The target was a multi-ubiquitin domain-containing protein from Sulfurimonadaceae.

Target sequence: MSQDHVKGHLDDAPGQNKEYSIVINGVQVVVDQHKLCYKDILQLQNLPYDANNPYIVKYDRGHGNAEGSMDPSDCIPIKDGMVFNVTPTNKS

Starting antibody Fv, with each chain numbered sequentially: VH: EVQLQQSGAELVKPGASVKLSCTASGFTDTSYKMHWVKQRPEQGLEWIGRIDTGDGILKYDPKFQGKATITADTSSNSAYLQLSSLTSEDTAVYYCSRDADDIPMAYWGQGTLVTVSA VL: DIQMTQSPSSLSASLGGKVTITCKASQDIYSWLAWYQHKPGKGPRLLIHYASRLQPGIPSRFSGSGSGRDYSFSISNLEPEDIATYYCLQRYGPATFGGGTKLEIK

Every structure and every effect on binding described here came from computation, and none was measured in an experiment.

The first mutant, L:Y92K in CDR-L3, was expected to reduce affinity. (H: and L: mark the binder's heavy and light chains, and target residues carry no prefix.) L:Tyr92 had rested against Pro72 of the target, and with lysine there, the complex could not be modelled reliably. Aromatic rings stack well on proline, and a flexible, charged chain was probably a poor substitute.

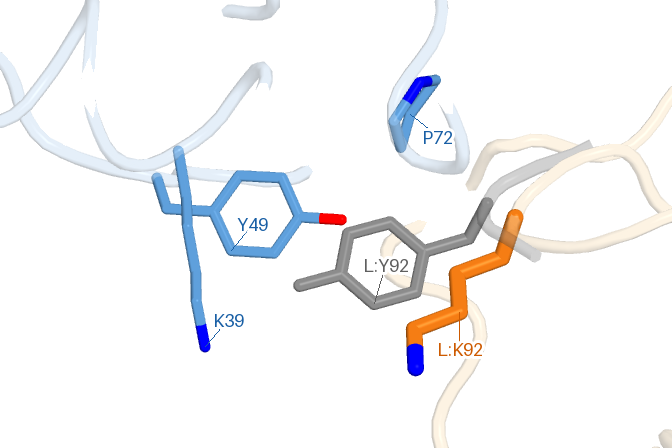
L:Y92K near Lys39, Tyr49 and Pro72, with the old side chain in gray, the new one in orange and target residues in blue. In every panel, a dashed line is a polar contact in that particular model; the discussion ignores those that don't recur across predictions.

L:Y50I, in CDR-L2, brought a large predicted loss. The tyrosine had lain against Pro54 and Thr89, whereas the isoleucine mutant had no dependable placement on the target. Hydrophobic character alone was apparently not enough here.

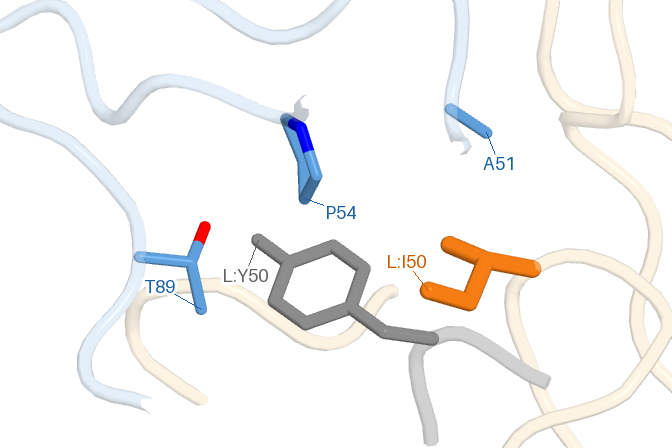
L:Y50I beside the target's Ala51, Pro54 and Thr89.

On the heavy chain, H:K33F in CDR-H1 was predicted to be very harmful. H:Lys33 had donated a hydrogen bond to the backbone of Ser69 and formed a salt bridge with Asp74. Phenylalanine can do neither, which may be why this mutant's binding mode was uncertain.

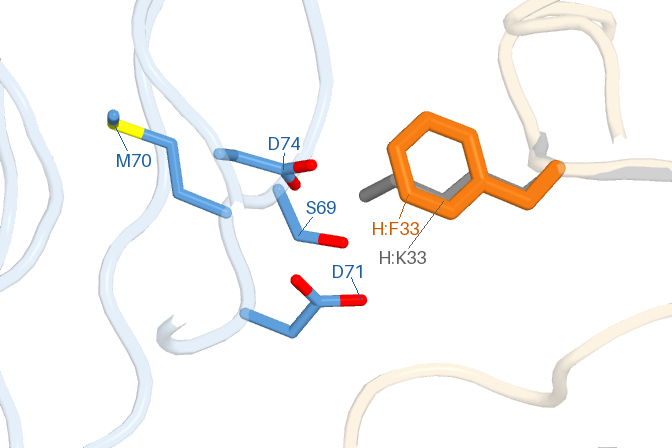
H:K33F laid onto the earlier design's pose, with Ser69, Met70, Asp71 and Asp74.

H:D55V, in CDR-H2, was expected to enhance affinity. The aspartate had made a hydrogen bond to Tyr59, while valine packed against both Tyr59 and Ile76. A small nonpolar side chain plausibly suited this patch better than a carboxylate, which is costly to pull out of water. Elsewhere, the backbone of H:Asp101 gained a hydrogen bond to Ser69, L:Ser31 met Pro54, and L:Ser67 met Asn52. This mutant replaced the starting design as the running best.

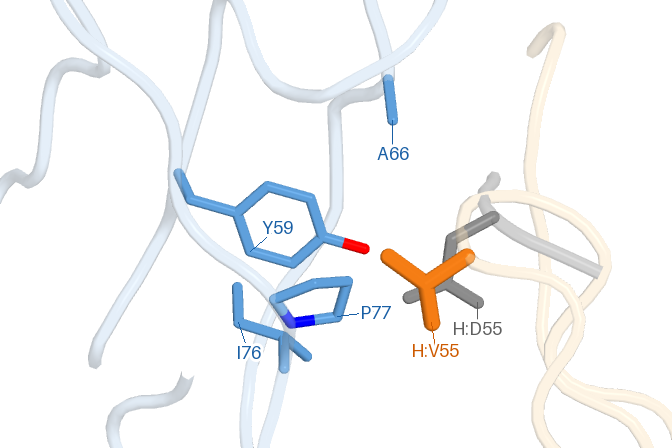
H:D55V among the target's Tyr59, Ala66, Ile76 and Pro77.

On that background, H:P104I in CDR-H3 left predicted affinity about the same. The proline had made no lasting contact with the target, and isoleucine reached Asp71. A hydrocarbon side chain offers little to an aspartate, so the added contact may have been worth little. The proline stayed.

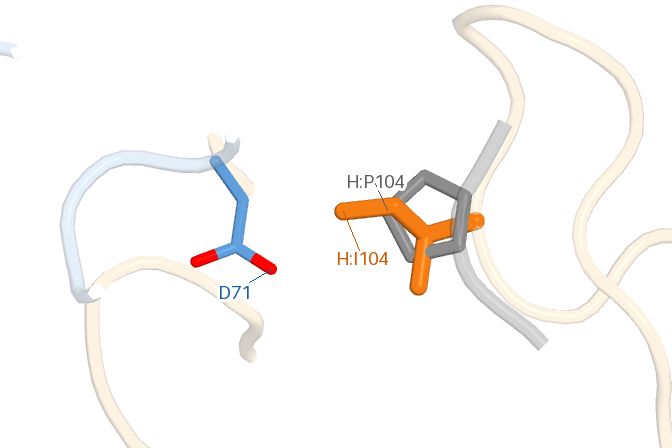
H:P104I next to the target's Asp71.

H:A100S, in the same loop, was predicted to be harmless but no help. Neither alanine nor serine engaged the target consistently. Elsewhere, L:Arg53 picked up contact with Asn90, while H:Asp101 gave up its backbone hydrogen bond to Ser69. The running best did not change.

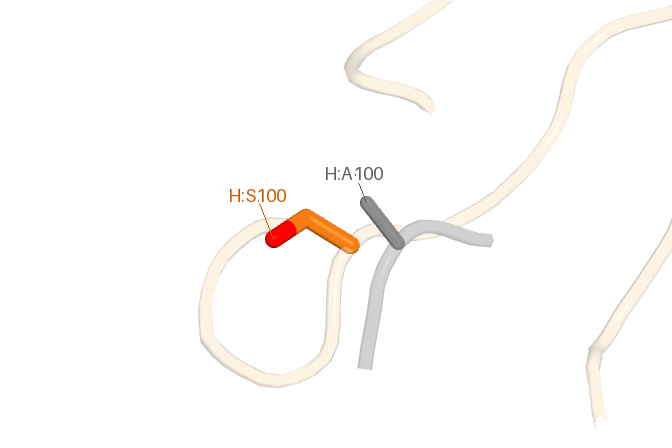
H:A100S, with no target residue close enough to be drawn.

With L:Y50N, the result was a predicted loss. Asparagine still touched Pro54 but no longer covered Thr89. Although L:Arg53 gained a hydrogen bond to Thr89 and L:Arg91 packed against Asp71, other light-chain contacts with Asn52 and Pro54 fell away. Since both isoleucine and asparagine fell short, the broad ring of tyrosine seemed to be what this surface needed.

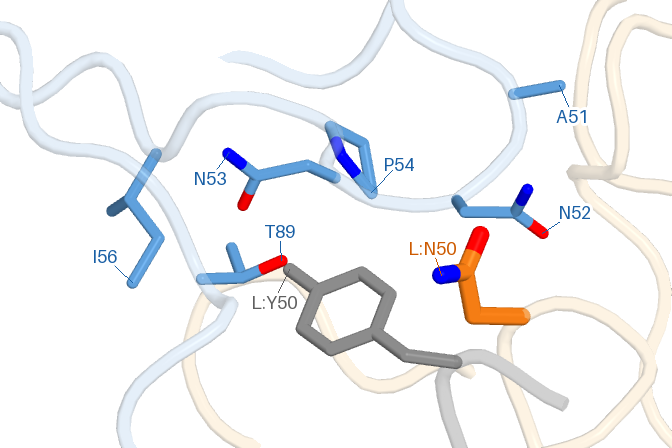
L:Y50N with target residues including Asn52, Pro54, Ile56 and Thr89.

The next mutant combined H:A100S, L:R53I and L:P94G, and together they were predicted to be helpful. In CDR-L2, L:Arg53 had hydrogen-bonded to the backbone of Thr89, whereas isoleucine only grazed Thr89 and Asn90. In CDR-L3, L:Gly94 brushed Ser73 as lightly as the proline had, and H:Ser100 still had no stable partner on the target. H:Lys59 even lost its salt bridge with Asp74.

These contacts did not explain the gain. H:A100S had been neutral alone, and the other two were not separated, so no single mutation could take the credit. All three went into the new running best.

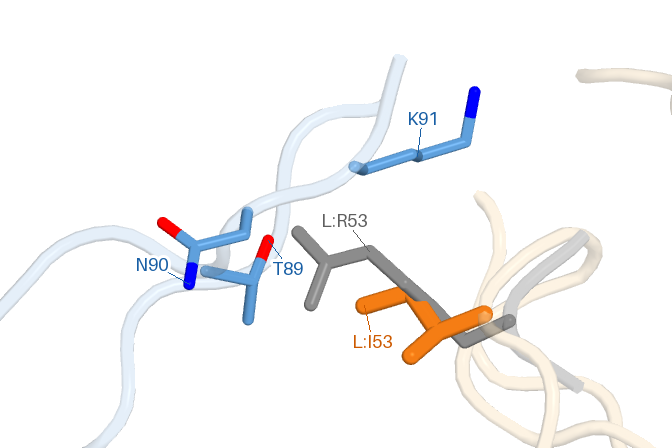
L:R53I beside the target's Thr89, Asn90 and Lys91.

H:V55W was expected to reduce affinity sharply. In the running best, valine sat against Ile76 and Pro77. Tryptophan kept both, spread over Tyr59, Gly62, His63 and Ala66, and hydrogen-bonded to Tyr59. Over in CDR-H3, however, H:Asp101 lost its packing and its salt bridge with Lys58. The bulky ring may have shifted the heavy chain's fit, buying local contact at the price of a more valuable charge pair. Valine was retained.

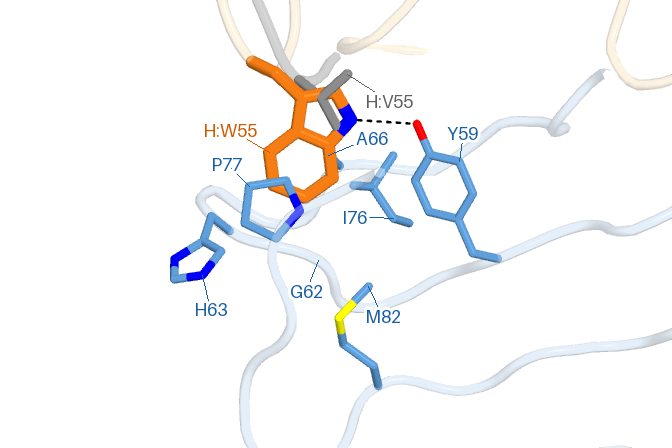
H:V55W with target residues including Tyr59, His63, Ala66, Ile76 and Pro77.

L:Y92F made no appreciable difference to predicted binding. Phenylalanine preserved the packing on Pro72 and added Tyr49. The surrounding light chain gained contacts with Tyr49 and Ala51 and lost some with Asn52. Set beside the lysine mutant, this suggested that the ring mattered and the hydroxyl was dispensable. The mutation was not carried forward.

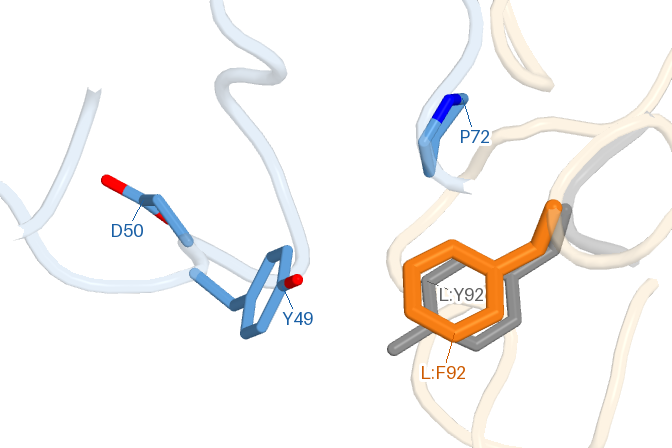
L:Y92F near the target's Tyr49, Asp50 and Pro72.

In CDR-L1, L:Y30H was predicted to be neutral. Tyrosine had leaned on Asp50 and Asn52, while histidine stayed on Asp50 and hydrogen-bonded to its backbone. L:Ser31 and L:Gly68 lost contacts with Asn52, so the new bond may simply have balanced what was given up. The running best kept its tyrosine.

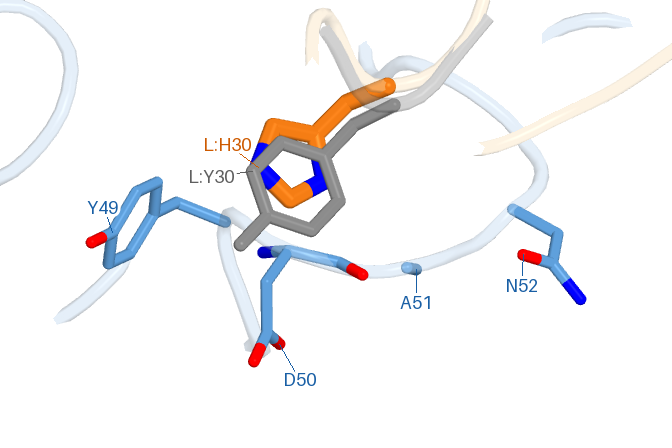
L:Y30H along the target stretch from Tyr49 to Asn52.

Another mutant combined H:D102G, L:W32Y and L:I53K, for a predicted loss. H:Asp102 had packed against Ile56, and glycine, lacking a side chain, only skimmed Ile56 and Ser69. In CDR-L1, L:Trp32 had covered Tyr38, Pro54, Asp71 and Pro72; tyrosine let go of Asp71 but added a hydrogen bond to Tyr38. L:Lys53 replaced isoleucine's glancing contacts with a hydrogen bond to the Thr89 backbone.

Meanwhile, H:Lys59 regained its bridge to Asp74, and L:Ser31 rearranged its bonds to Asn52. Lost packing may have outweighed the polar gains, though this mutant alone could not show which mutation was responsible. None was kept.

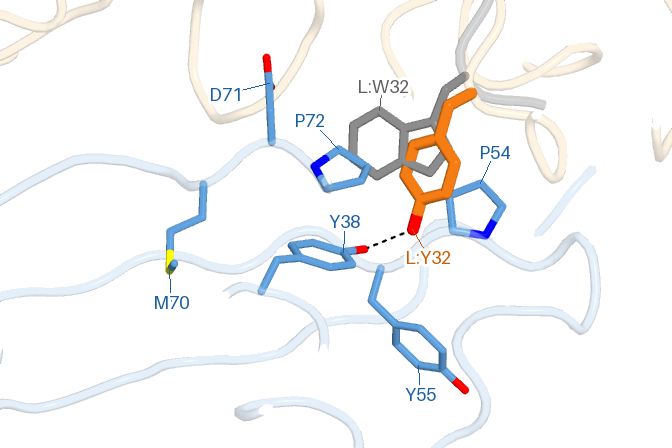
L:W32Y in the triple mutant, with target residues including Tyr38, Pro54, Asp71 and Pro72.

A large predicted loss followed from H:K33N. As with phenylalanine, no trustworthy arrangement of the complex emerged. Asparagine can form hydrogen bonds, but it is short and neutral, so lysine's hold on Ser69 and Asp74 probably depended on reach and positive charge as well as polarity.

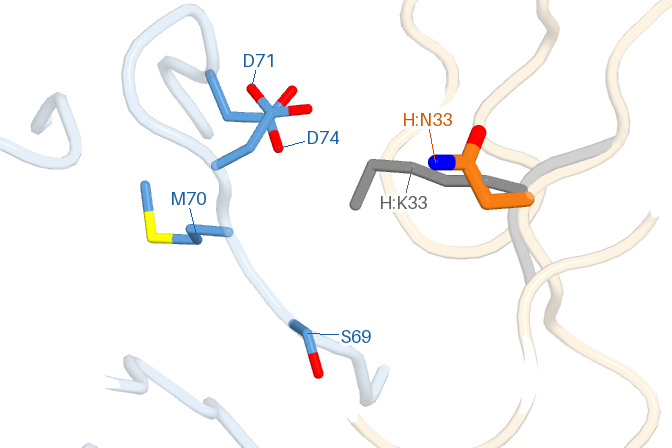
H:K33N superimposed on the earlier design's pose, with Ser69, Met70, Asp71 and Asp74.

On its own, L:W32Y was predicted to be very harmful. Tyrosine stayed on Pro54 and Pro72, but exchanged tryptophan's packing on Tyr38 and Asp71 for hydrogen bonds to Tyr38 and the Tyr55 backbone. L:Ser31 and L:Ser67 lost contacts with Asn52. New salt bridges from H:Lys33 to Asp71 and H:Lys59 to Asp74 did not compensate, nor did a hydrogen bond from L:Tyr92 to Tyr49.

The wide indole surface therefore seemed more valuable than the added polar contacts, and tryptophan stayed. The triple mutant had suffered less, hinting that its other mutations had softened the effect.

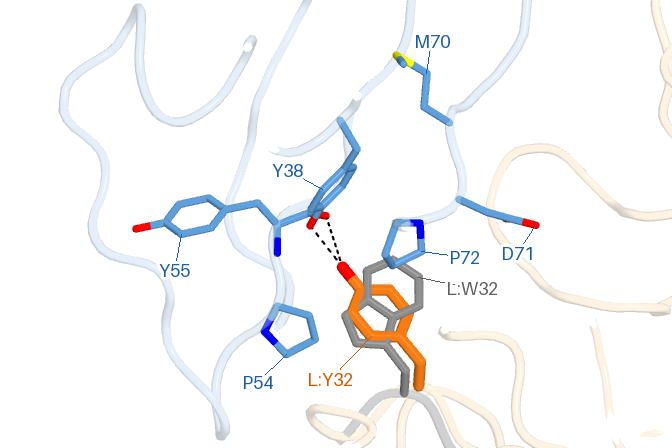
L:W32Y alone, with Tyr38, Pro54, Tyr55, Met70, Asp71 and Pro72.

L:A51L, in CDR-L2, was expected to leave affinity essentially unchanged. Neither side chain held a persistent contact with the target. The bridge from H:Lys59 to Asp74 returned, while H:Asp101 stopped packing against Lys58 and L:Ser67 left Asn52. The leucine was not adopted.

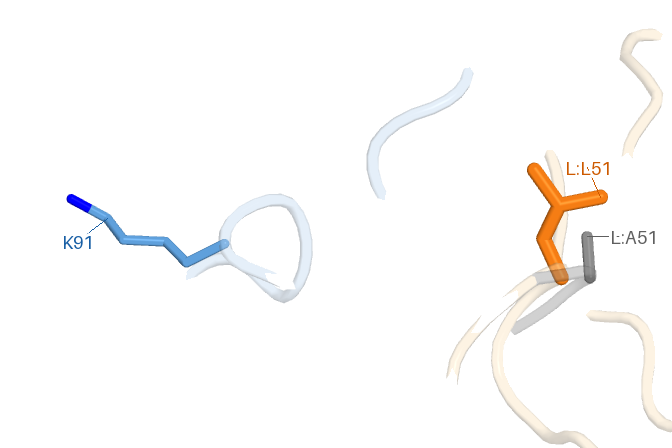
L:A51L with the target's Lys91.

L:A95Q, in CDR-L3, gave a predicted gain. Alanine had made no regular contact, and the longer glutamine just reached Asp71, where a polar amide is a reasonable neighbour. H:Lys59 also recovered its salt bridge with Asp74. That bridge had returned in neutral and harmful mutants too, so the contacts explained this gain only in part. The mutant became the running best.

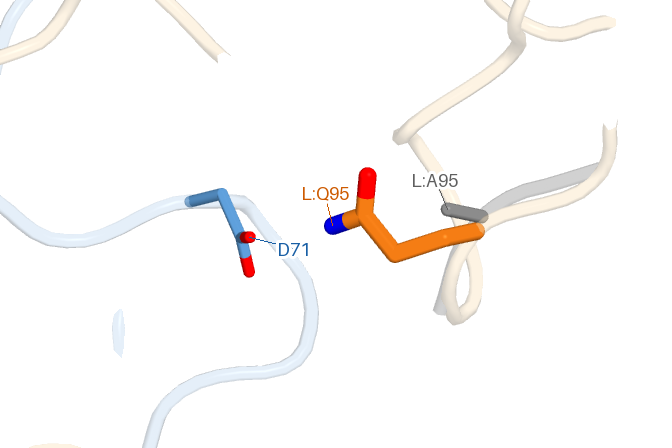
L:A95Q next to the target's Asp71.

That design was the best overall, carrying H:D55V, H:A100S, L:R53I, L:P94G and L:A95Q. Its interface was modelled with confidence, and it showed a large predicted gain over the start.

Final design: VH: EVQLQQSGAELVKPGASVKLSCTASGFTDTSYKMHWVKQRPEQGLEWIGRIDTGVGILKYDPKFQGKATITADTSSNSAYLQLSSLTSEDTAVYYCSRDSDDIPMAYWGQGTLVTVSA VL: DIQMTQSPSSLSASLGGKVTITCKASQDIYSWLAWYQHKPGKGPRLLIHYASILQPGIPSRFSGSGSGRDYSFSISNLEPEDIATYYCLQRYGGQTFGGGTKLEIK

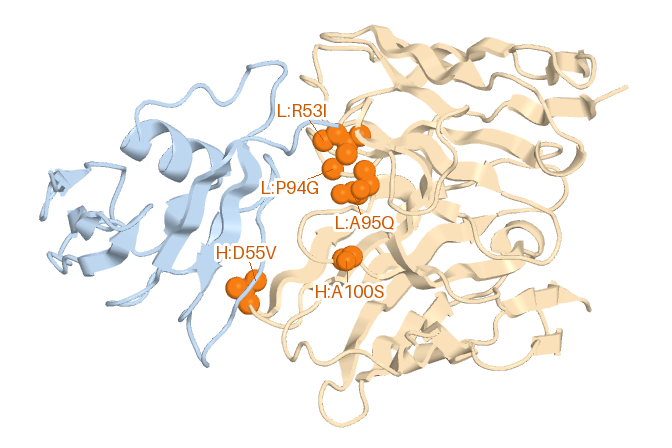
The whole final complex, with the target in pale blue, the binder in pale orange and the side chains that differ from the start as orange spheres.

So what did this target want from a binder? The predictions favored positive charge facing Asp71 and Asp74, supplied by H:Lys33, H:Arg50 and H:Lys59, and negative charge facing Lys58, supplied by H:Asp101. They also favored aromatic rings over the two prolines: L:Tyr50 on Pro54, tyrosine or phenylalanine at L:92 on Pro72, and the large L:Trp32 spanning both. The patch formed by Tyr59, Ile76 and Pro77 was best served by a small hydrophobic residue, valine, at H:55.

Glutamine was favored at L:95, near Asp71, while H:Ser100, L:Ile53 and L:Gly94 were supported only as a set. H:104, L:30 and L:51 each tolerated the one substitution tried.

The predictions argued against removing the long, charged side chain at H:33, giving up the rings at L:50 and L:92, shrinking the ring at L:32, and putting bulk at H:55. Extra contacts were no guarantee of a predicted gain, especially when they came at the expense of the aromatic packing or the charge pair with Lys58.